The starting design is a nanobody modelled against a polyketide cyclase from Rhizobiaceae.

Target sequence: MSKSYVAVYTATLAASPERIWSVVRDFAALASWNPIAHESRLLADGERELVTTDGTTVRELLISSDDGARHLTYQMVTFPIPVSEQTNQIQVRPGVSADEASIRFEASFVPVNGVDSEVVMGINLSAFAAASRGLADYLGVALVRASL

Starting nanobody: QVQLVESGGGSVQAGGSLRLSCAASGTTLEDYIVGWFRQAPGKEREGVAALIPLVNATYYADSVKGRFTVSLDNAKNTVYLQMNSLKPEDTALYYCAASLPNFFTLLRDKGYRYWGQGTQVTVSA

Folding the sequences together gives this model.
């Protein structure tokens, strides 16, 4: 009986939802904006391969991508953190004005036996925070606010 | 370029206290996982404490739990290791280290990319 957990991080950027989505929807181009990776590329069958800044090769599978909803789901194929399963979602939504939008990162994960879920929670939330700052920097816009 | 500089090492009698500092430049430590490590002569480097600042989570080796405390001062971009009730076996060269998340980086030195130069702690009986 494996217990799963959810980590959620939401950042508001001074950019339109269209600008944000245009960047994050490109599954192959992760390394252009997300500082956890220095290389990324598309593989066959909806997978991407990325090389993290410490040199670890990671593979992730795109499960779904919906341009109308500005939502995508992907899952870990290889596990660079101590989970036996992890599925992630990205949701972009309009903000209070045309020049503001939110990006919501979610990880649903199962820690490997003996690993404290709060450790995996902290790793995921920190990675999403870094991704949000990287995205804002890439777009040349302010990170207006963020919440856990 | 991320740079880490430790300070605060020195000599102290057993039972004493020291506070180590690790000042960072070139990045904001709040986004990182930060660890303290130590290496005694002839021994492998071992993890002592780790901090995930974003969620204020801390982790300690069993040998220092209850005696050592790690914390972050965001305004100074500096991590501290408060060491109380020091013992001769705490004598070692102490390093701070930092890595972006997405690693098994807590008390495992192999996951850390950035390292300070180290500061010596000597505890006499």
């Amino acid at each position: 009986m494996s217990k799963s957990y959810v980590a959620v991080y939401t950042a508001t950027l001074a950019a339109s939802p269209e600008r944000i989505w245009s960047v994050v929807r490109d599954f192959a181009a992760l390394a252009s904006w997300n500082p956890i990776a220095h290389e990324s590329r598309l593989l066959a069958d909806g997978e991407r391969e990325l090389v993290t800044t410490d040199g670890t090769t990671v593979r992730e599978l795109l499960i779904s991508s919906d341009d109308g909803a500005r939502h995508l789901t992907y899952q870990m194929v290889t596990f660079p953190i101590p989970v036996s399963e992890q599925t992630n979602q990205i949701q972009v939504r309009p903000g209070v004005s045309a020049d503001e939008a939110s990006i919501r990162f979610e990880a649903s994960f199962v820690p490997v036996n003996g690993v404290d879920s709060e450790v995996v929670m902290g790793i995921n939330l920190s990675a999403f925070a870094a991704a949000s700052r990287g995205l804002a920097d890439y777009l040349g816009v302010a990170l207006v606010r963020a919440s856990l | 370029q991320v740079q880490l500089v430790e300070s605060g090492g020195g000599s102290v009698q057993a039972g004493g206290s020291l506070r180590l500092s690790c000042a960072a430049s070139g990045t904001t430590l709040e986004d990182y996982i930060v660890g303290w490590f130590r290496q005694a002569p002839g021994k492998e480097r071992e993890g002592v404490a780790a901090l995930i600042p974003l969620v204020n989570a801390t982790y300690y080796a069993d040998s220092v739990k209850g005696r050592f405390t790690v914390s972050l001062d965001n305004a100074k971009n500096t991590v501290y290791l408060q060491m109380n009730s020091l013992k001769p076996e705490d004598t070692a060269l102490y390093y701070c280290a930092a890595s972006l998340p997405n690693f098994f980086t807590l008390l495992r030195d192999k996951g850390y990319r950035y390292w300070g130069q180290g500061t010596q702690v000597t505890v006499s009986a």

Residues are numbered sequentially along each chain, without an antibody scheme. The nanobody lies along a target helix. Its CDR2 residues I52, L54, V55 and Y59 cover the target's V119, G122 and L125, while D31 in CDR1 forms a salt bridge with R133. From CDR3, P101 rests on the helix at S126 and A127, and L100 and F103 reach the target's P35 and T52.

All structures and binding changes here come from computer prediction, not measurement. Replacements are always in the nanobody, and each candidate is compared with the working design, the best so far.

## Candidate 1

L100 in CDR3 rests against the target's P35. Is L100R a gain or a loss for binding?

Result: A predicted loss. The model cannot place this candidate with confidence. A charged arginine is probably a poor partner for the nonpolar proline ring.

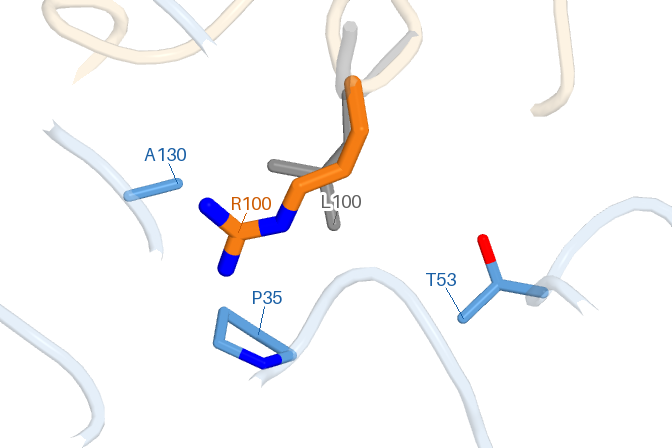
L100R is overlaid on the earlier pose near target P35, T53 and A130, with the old side chain gray, the new one orange and target residues blue. The close-ups each come from a single predicted structure, whose polar contacts are dashed; the description keeps to bonds found in a majority of the models.

## Candidate 2

Y59 covers the target's V119, F103 meets T52, and R113 grazes T53. What is expected of Y59G/F103L/R113K?

Result: Binding is likely impaired, and no reliable pose emerges. Losing two aromatic rings may strip away useful packing, though their effects cannot be separated from that of R113K.

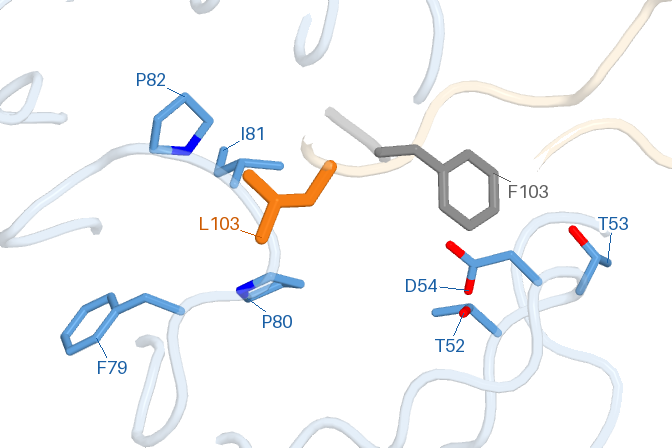
F103L is shown with target T52 to D54 and F79 to P82.

## Candidate 3

L54 in CDR2 lies against the target's L125. Could L54I weaken the interaction?

Result: Yes, it is predicted to, and the placement becomes uncertain. Isoleucine is just as hydrophobic but branches closer to the backbone, so shape seems to matter here.

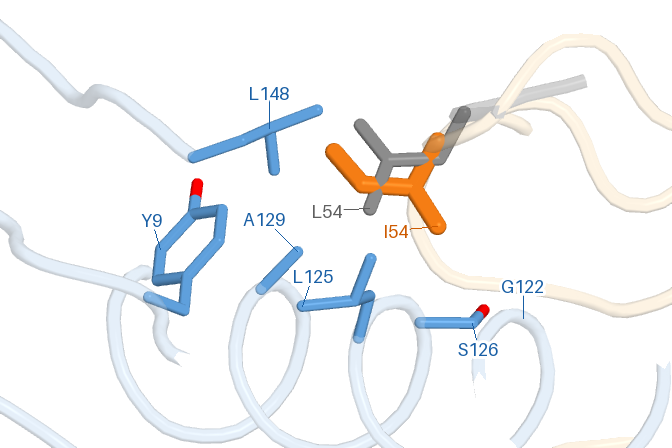
L54I is shown with target Y9, G122, L125 and L148.

## Candidate 4

Y59 sits on the target's V119, N102 brushes I36, I81 and I123, and F104 skims P80. Is it true that Y59G/N102R/F104Y would impair recognition?

Result: True, and severely, according to the prediction. The model settles on no pose. Lost packing at 59 or a charge among nonpolar neighbours at 102 could each contribute.

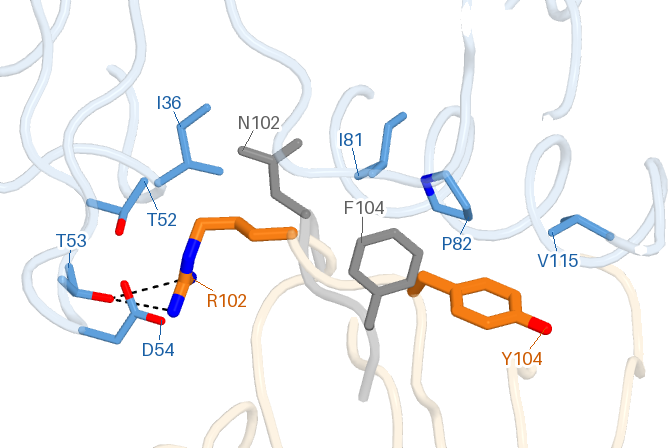
N102R and F104Y are shown with target I36, D54, I81 and P82.

## Candidate 5

Does Y59W undermine what the working design achieves with tyrosine against the target's V119?

Result: Yes, computed binding falls, with no dependable pose. Tryptophan keeps an aromatic face, but its larger ring system may not fit beside the helix.

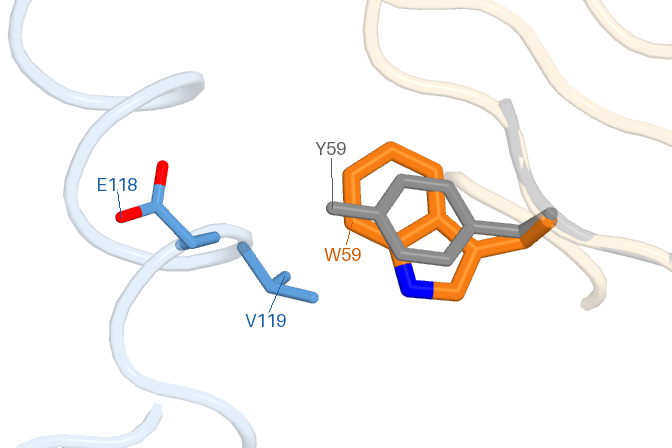
Y59W is overlaid on the earlier pose beside target E118 and V119.

## Candidate 6

I52 covers the target's G122, P101 meets S126 and A127, and F104 lightly touches P80. Does I52T/P101M/F104M make the nanobody stickier?

Result: No, it is modelled as less sticky, and its position is unresolved. Threonine offers less nonpolar surface, and methionine lacks proline's rigidity, but either explanation is tentative.

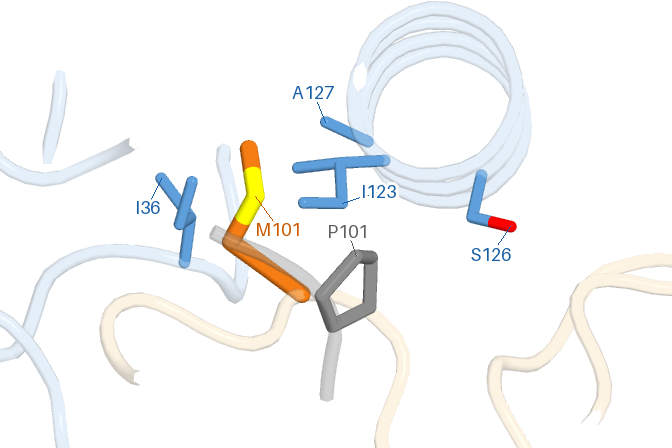
P101M is shown with target I36, I123, S126 and A127.

## Candidate 7

N102 sits at the edge of the target's I36, I81 and I123. Would you call N102K a gain or a loss?

Result: A large predicted loss, without a trustworthy pose. This lone replacement suggests that a long, positive side chain is costly among these isoleucines, which also fits candidate 4.

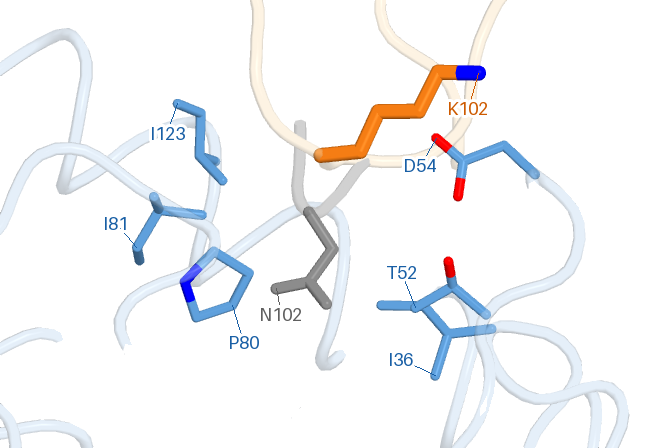
N102K is shown with target I36, D54, I81 and I123.

## Candidate 8

L54 contacts the target's L125, P101 lies on S126 and A127, and N102 brushes the isoleucines. How should L54G/P101V/N102I compare with the working design?

Result: Binding is likely poorer, and the docking is uncertain. Isoleucine might suit its neighbours at 102, but losing the leucine side chain and the proline ring could outweigh that.

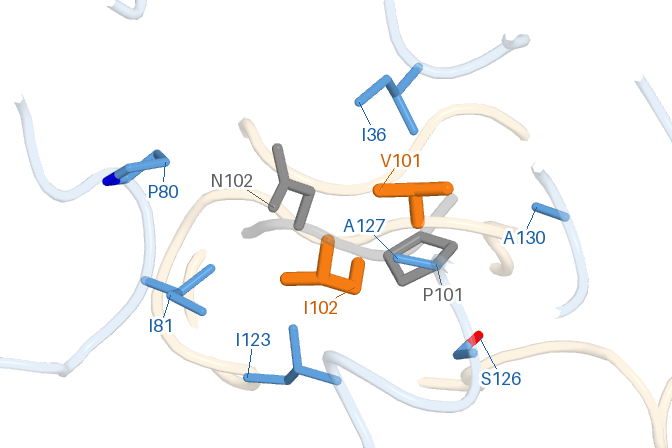
P101V and N102I are shown with target I36, I81, I123, S126 and A127.

## Candidate 9

Could N102F weaken the interaction, replacing the asparagine that grazes the target's I36, I81 and I123?

Result: Unlikely; predicted binding stays similar. F102 settles against the target's P35, I36 and A127, while the nanobody's L100 loses P35. The site seems to accept an uncharged ring, but one contact is traded for others. The starting design remains the working design.

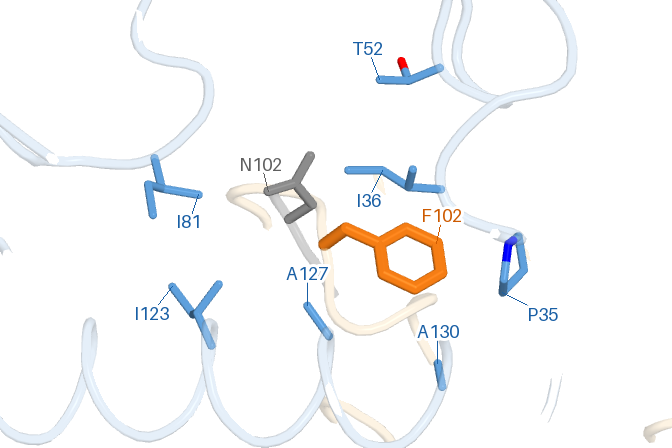
N102F is shown with target P35, I36 and A127.

## Candidate 10

I33 in CDR1 has no lasting target contact, L100 meets P35, and L106 skims V119. Would I33M/L100G/L106F impair recognition?

Result: Yes, modelled recognition suffers, and no clear pose is found. Glycine removes the side chain that met P35, a plausible cause, though the other replacements may share responsibility.

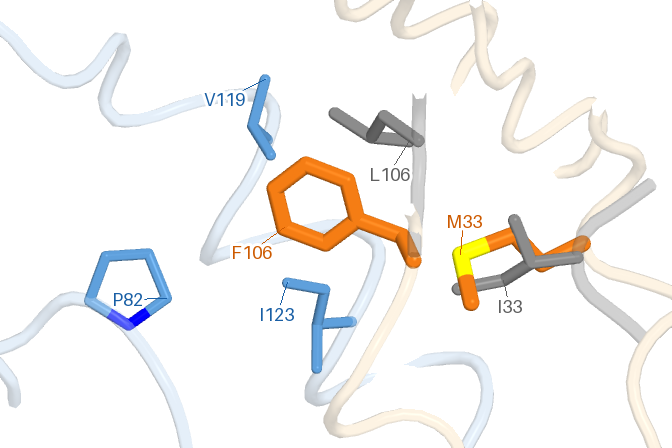
L106F and I33M are shown with target P82, V119 and I123.

## Candidate 11

A57 in CDR2 makes no consistent contact, while F104 and R113 just reach the target's P80 and T53. Does A57L/F104Y/R113T undermine the working design?

Result: No, it builds on it, with a large predicted gain, and becomes the working design. L57 reaches the target's E118, Y104 nestles against P82, V119 and I123, and T113 meets D54. In CDR1, T28 gains the target's R133, and D31 gains A129 and A130, although F103 leaves T52.

Turning marginal positions into packing contacts probably explains the gain, but no single replacement can claim it. F104Y also appeared in candidate 4, so its company matters.

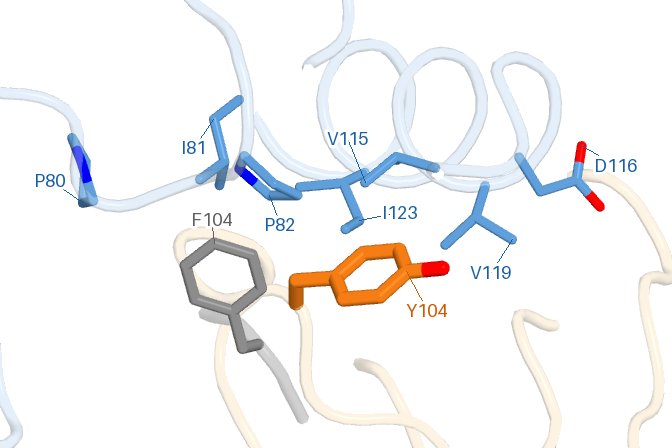
F104Y is shown with target P80, P82, V119 and I123.

## Candidate 12

Now L100 lies against the target's T53, F103 against D54 and T56, and Y104 against P82, V119 and I123. Does L100I/F103K/Y104V make the nanobody stickier?

Result: No, it is predicted to be far less sticky. K103 forms a salt bridge with the target's D54 and a hydrogen bond to T56. However, V104 loses V119, I100 only grazes I36 and T53, and the nanobody's L54 loses a contact with L148. The new polar bonds apparently cannot repay the lost packing.

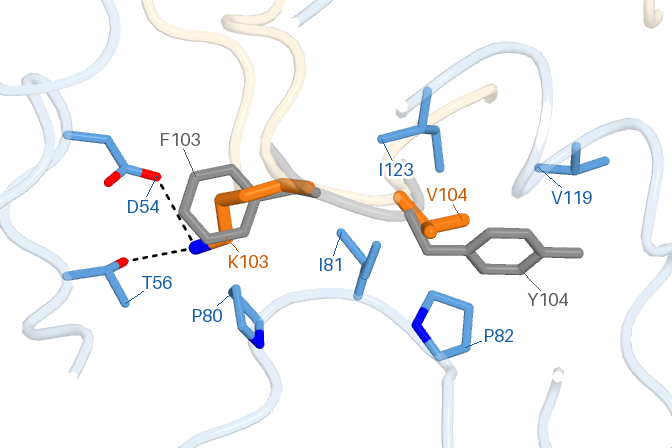
F103K and Y104V are shown with target D54, T56, P82, V119 and I123.

## Candidate 13

L57 touches the target's E118, L100 meets T53, and T113 meets D54. Is L57A/L100P/T113R a gain or a loss?

Result: A large computed loss, with no convincing pose. Two recent replacements are reversed, and proline may distort CDR3, so this does not show whether Y104 could carry the earlier gain alone.

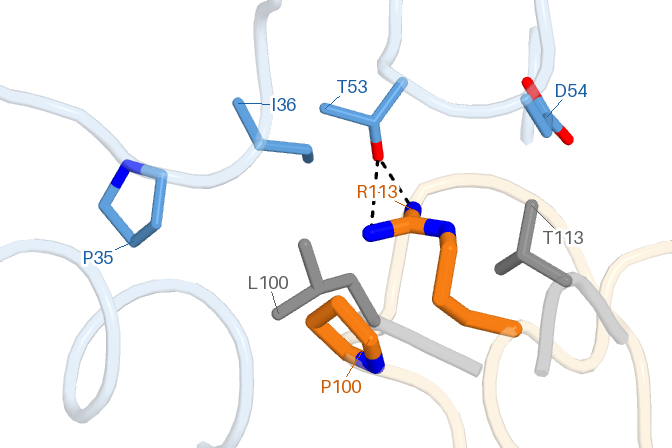
L100P and T113R are shown with target P35, I36, T53 and D54.

## Candidate 14

G111 in CDR3 has no stable contact with the target. What is the expected outcome of G111H?

Result: Binding is likely much improved, and this becomes the working design. H111 hydrogen-bonds to the target's D54, as does the nanobody's N102. Y104 adds packing on V120 and a hydrogen bond to the backbone of D116. Meanwhile, Y59 leaves V119 and F103 leaves D54.

Histidine can donate a hydrogen bond to aspartate, and it may also steady the loop, which would explain the wider changes.

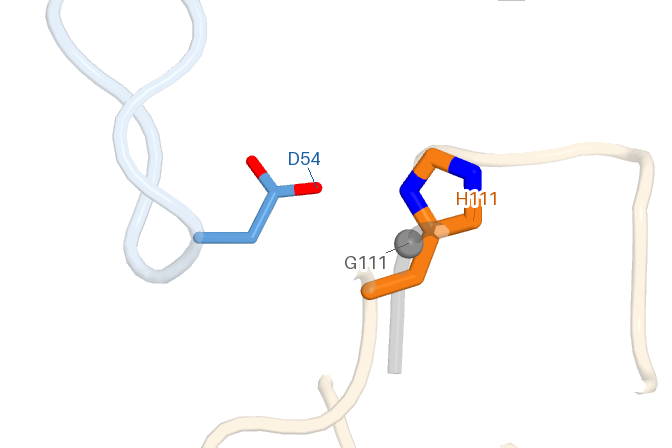
G111H is shown with target D54.

## Candidate 15

L57 covers the target's E118 and V119, and F103 brushes P80, I81 and I123. Y104 lies among P82, V115, V119, V120 and I123 and bonds to D116. Could L57G/F103L/Y104L weaken the interaction?

Result: Yes, the prediction is far weaker binding. G57 loses its hold, L103 remains marginal, and L104 shifts to the target's P80 and I81 without the hydrogen bond. The nanobody's T28 also loses R133. Leucine probably cannot fill tyrosine's site, though the loss at 57 may matter too.

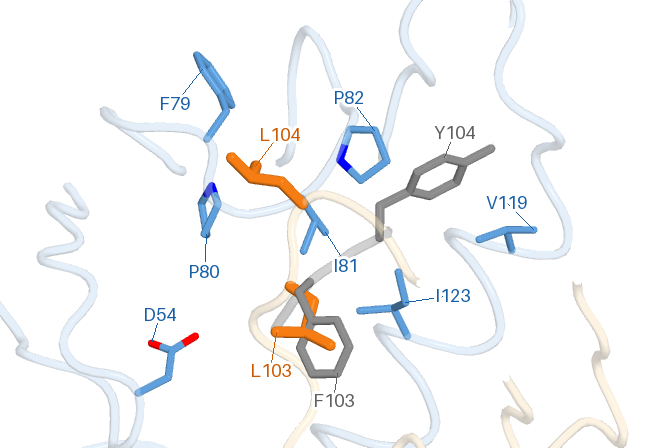
Y104L and F103L are shown with target P80, I81, P82, V119 and I123.

## What this target wants

The best design overall is candidate 14, carrying A57L/F104Y/G111H/R113T. Its interface is modelled with confidence, and its predicted binding is far better than the start's.

Final nanobody: QVQLVESGGGSVQAGGSLRLSCAASGTTLEDYIVGWFRQAPGKEREGVAALIPLVNLTYYADSVKGRFTVSLDNAKNTVYLQMNSLKPEDTALYYCAASLPNFYTLLRDKHYTYWGQGTQVTVSA

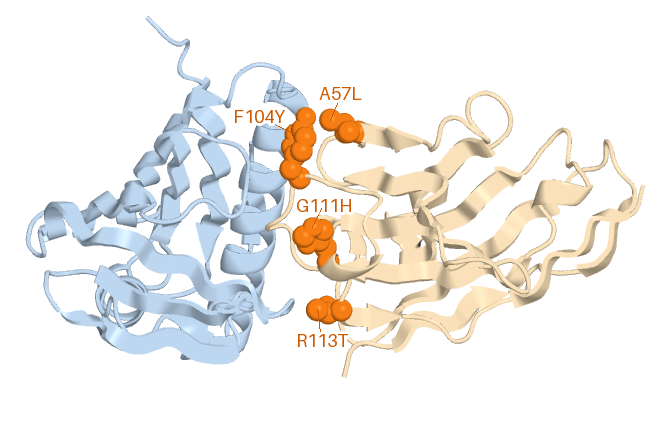
The final complex shows the target in pale blue, the nanobody in pale orange and the changed side chains as orange spheres.

The predictions favor nonpolar cover along the target helix: the nanobody's I52 and V55 over G122, L54 against L125, L57 against E118 and V119, and P101 on I123, S126 and A127. L100 covers the target's P35 and I36. At 104 they favor tyrosine, which fills the hydrophobic site between the target's P82 and the helix and bonds to the D116 backbone.

Polar contacts flank this packing. The nanobody's D31 pairs with R133, while H111 and N102 hydrogen-bond to D54, and N102 also to T52. Histidine at 111 is the only gain traced to a single replacement.

The predictions argue against positive charge at 100 or 102, isoleucine at 54 and tryptophan at 59. Shrinking 57 or 104 also looks unfavorable, though this is tested only in combinations, and a new salt bridge is no assurance of a gain when packing is lost.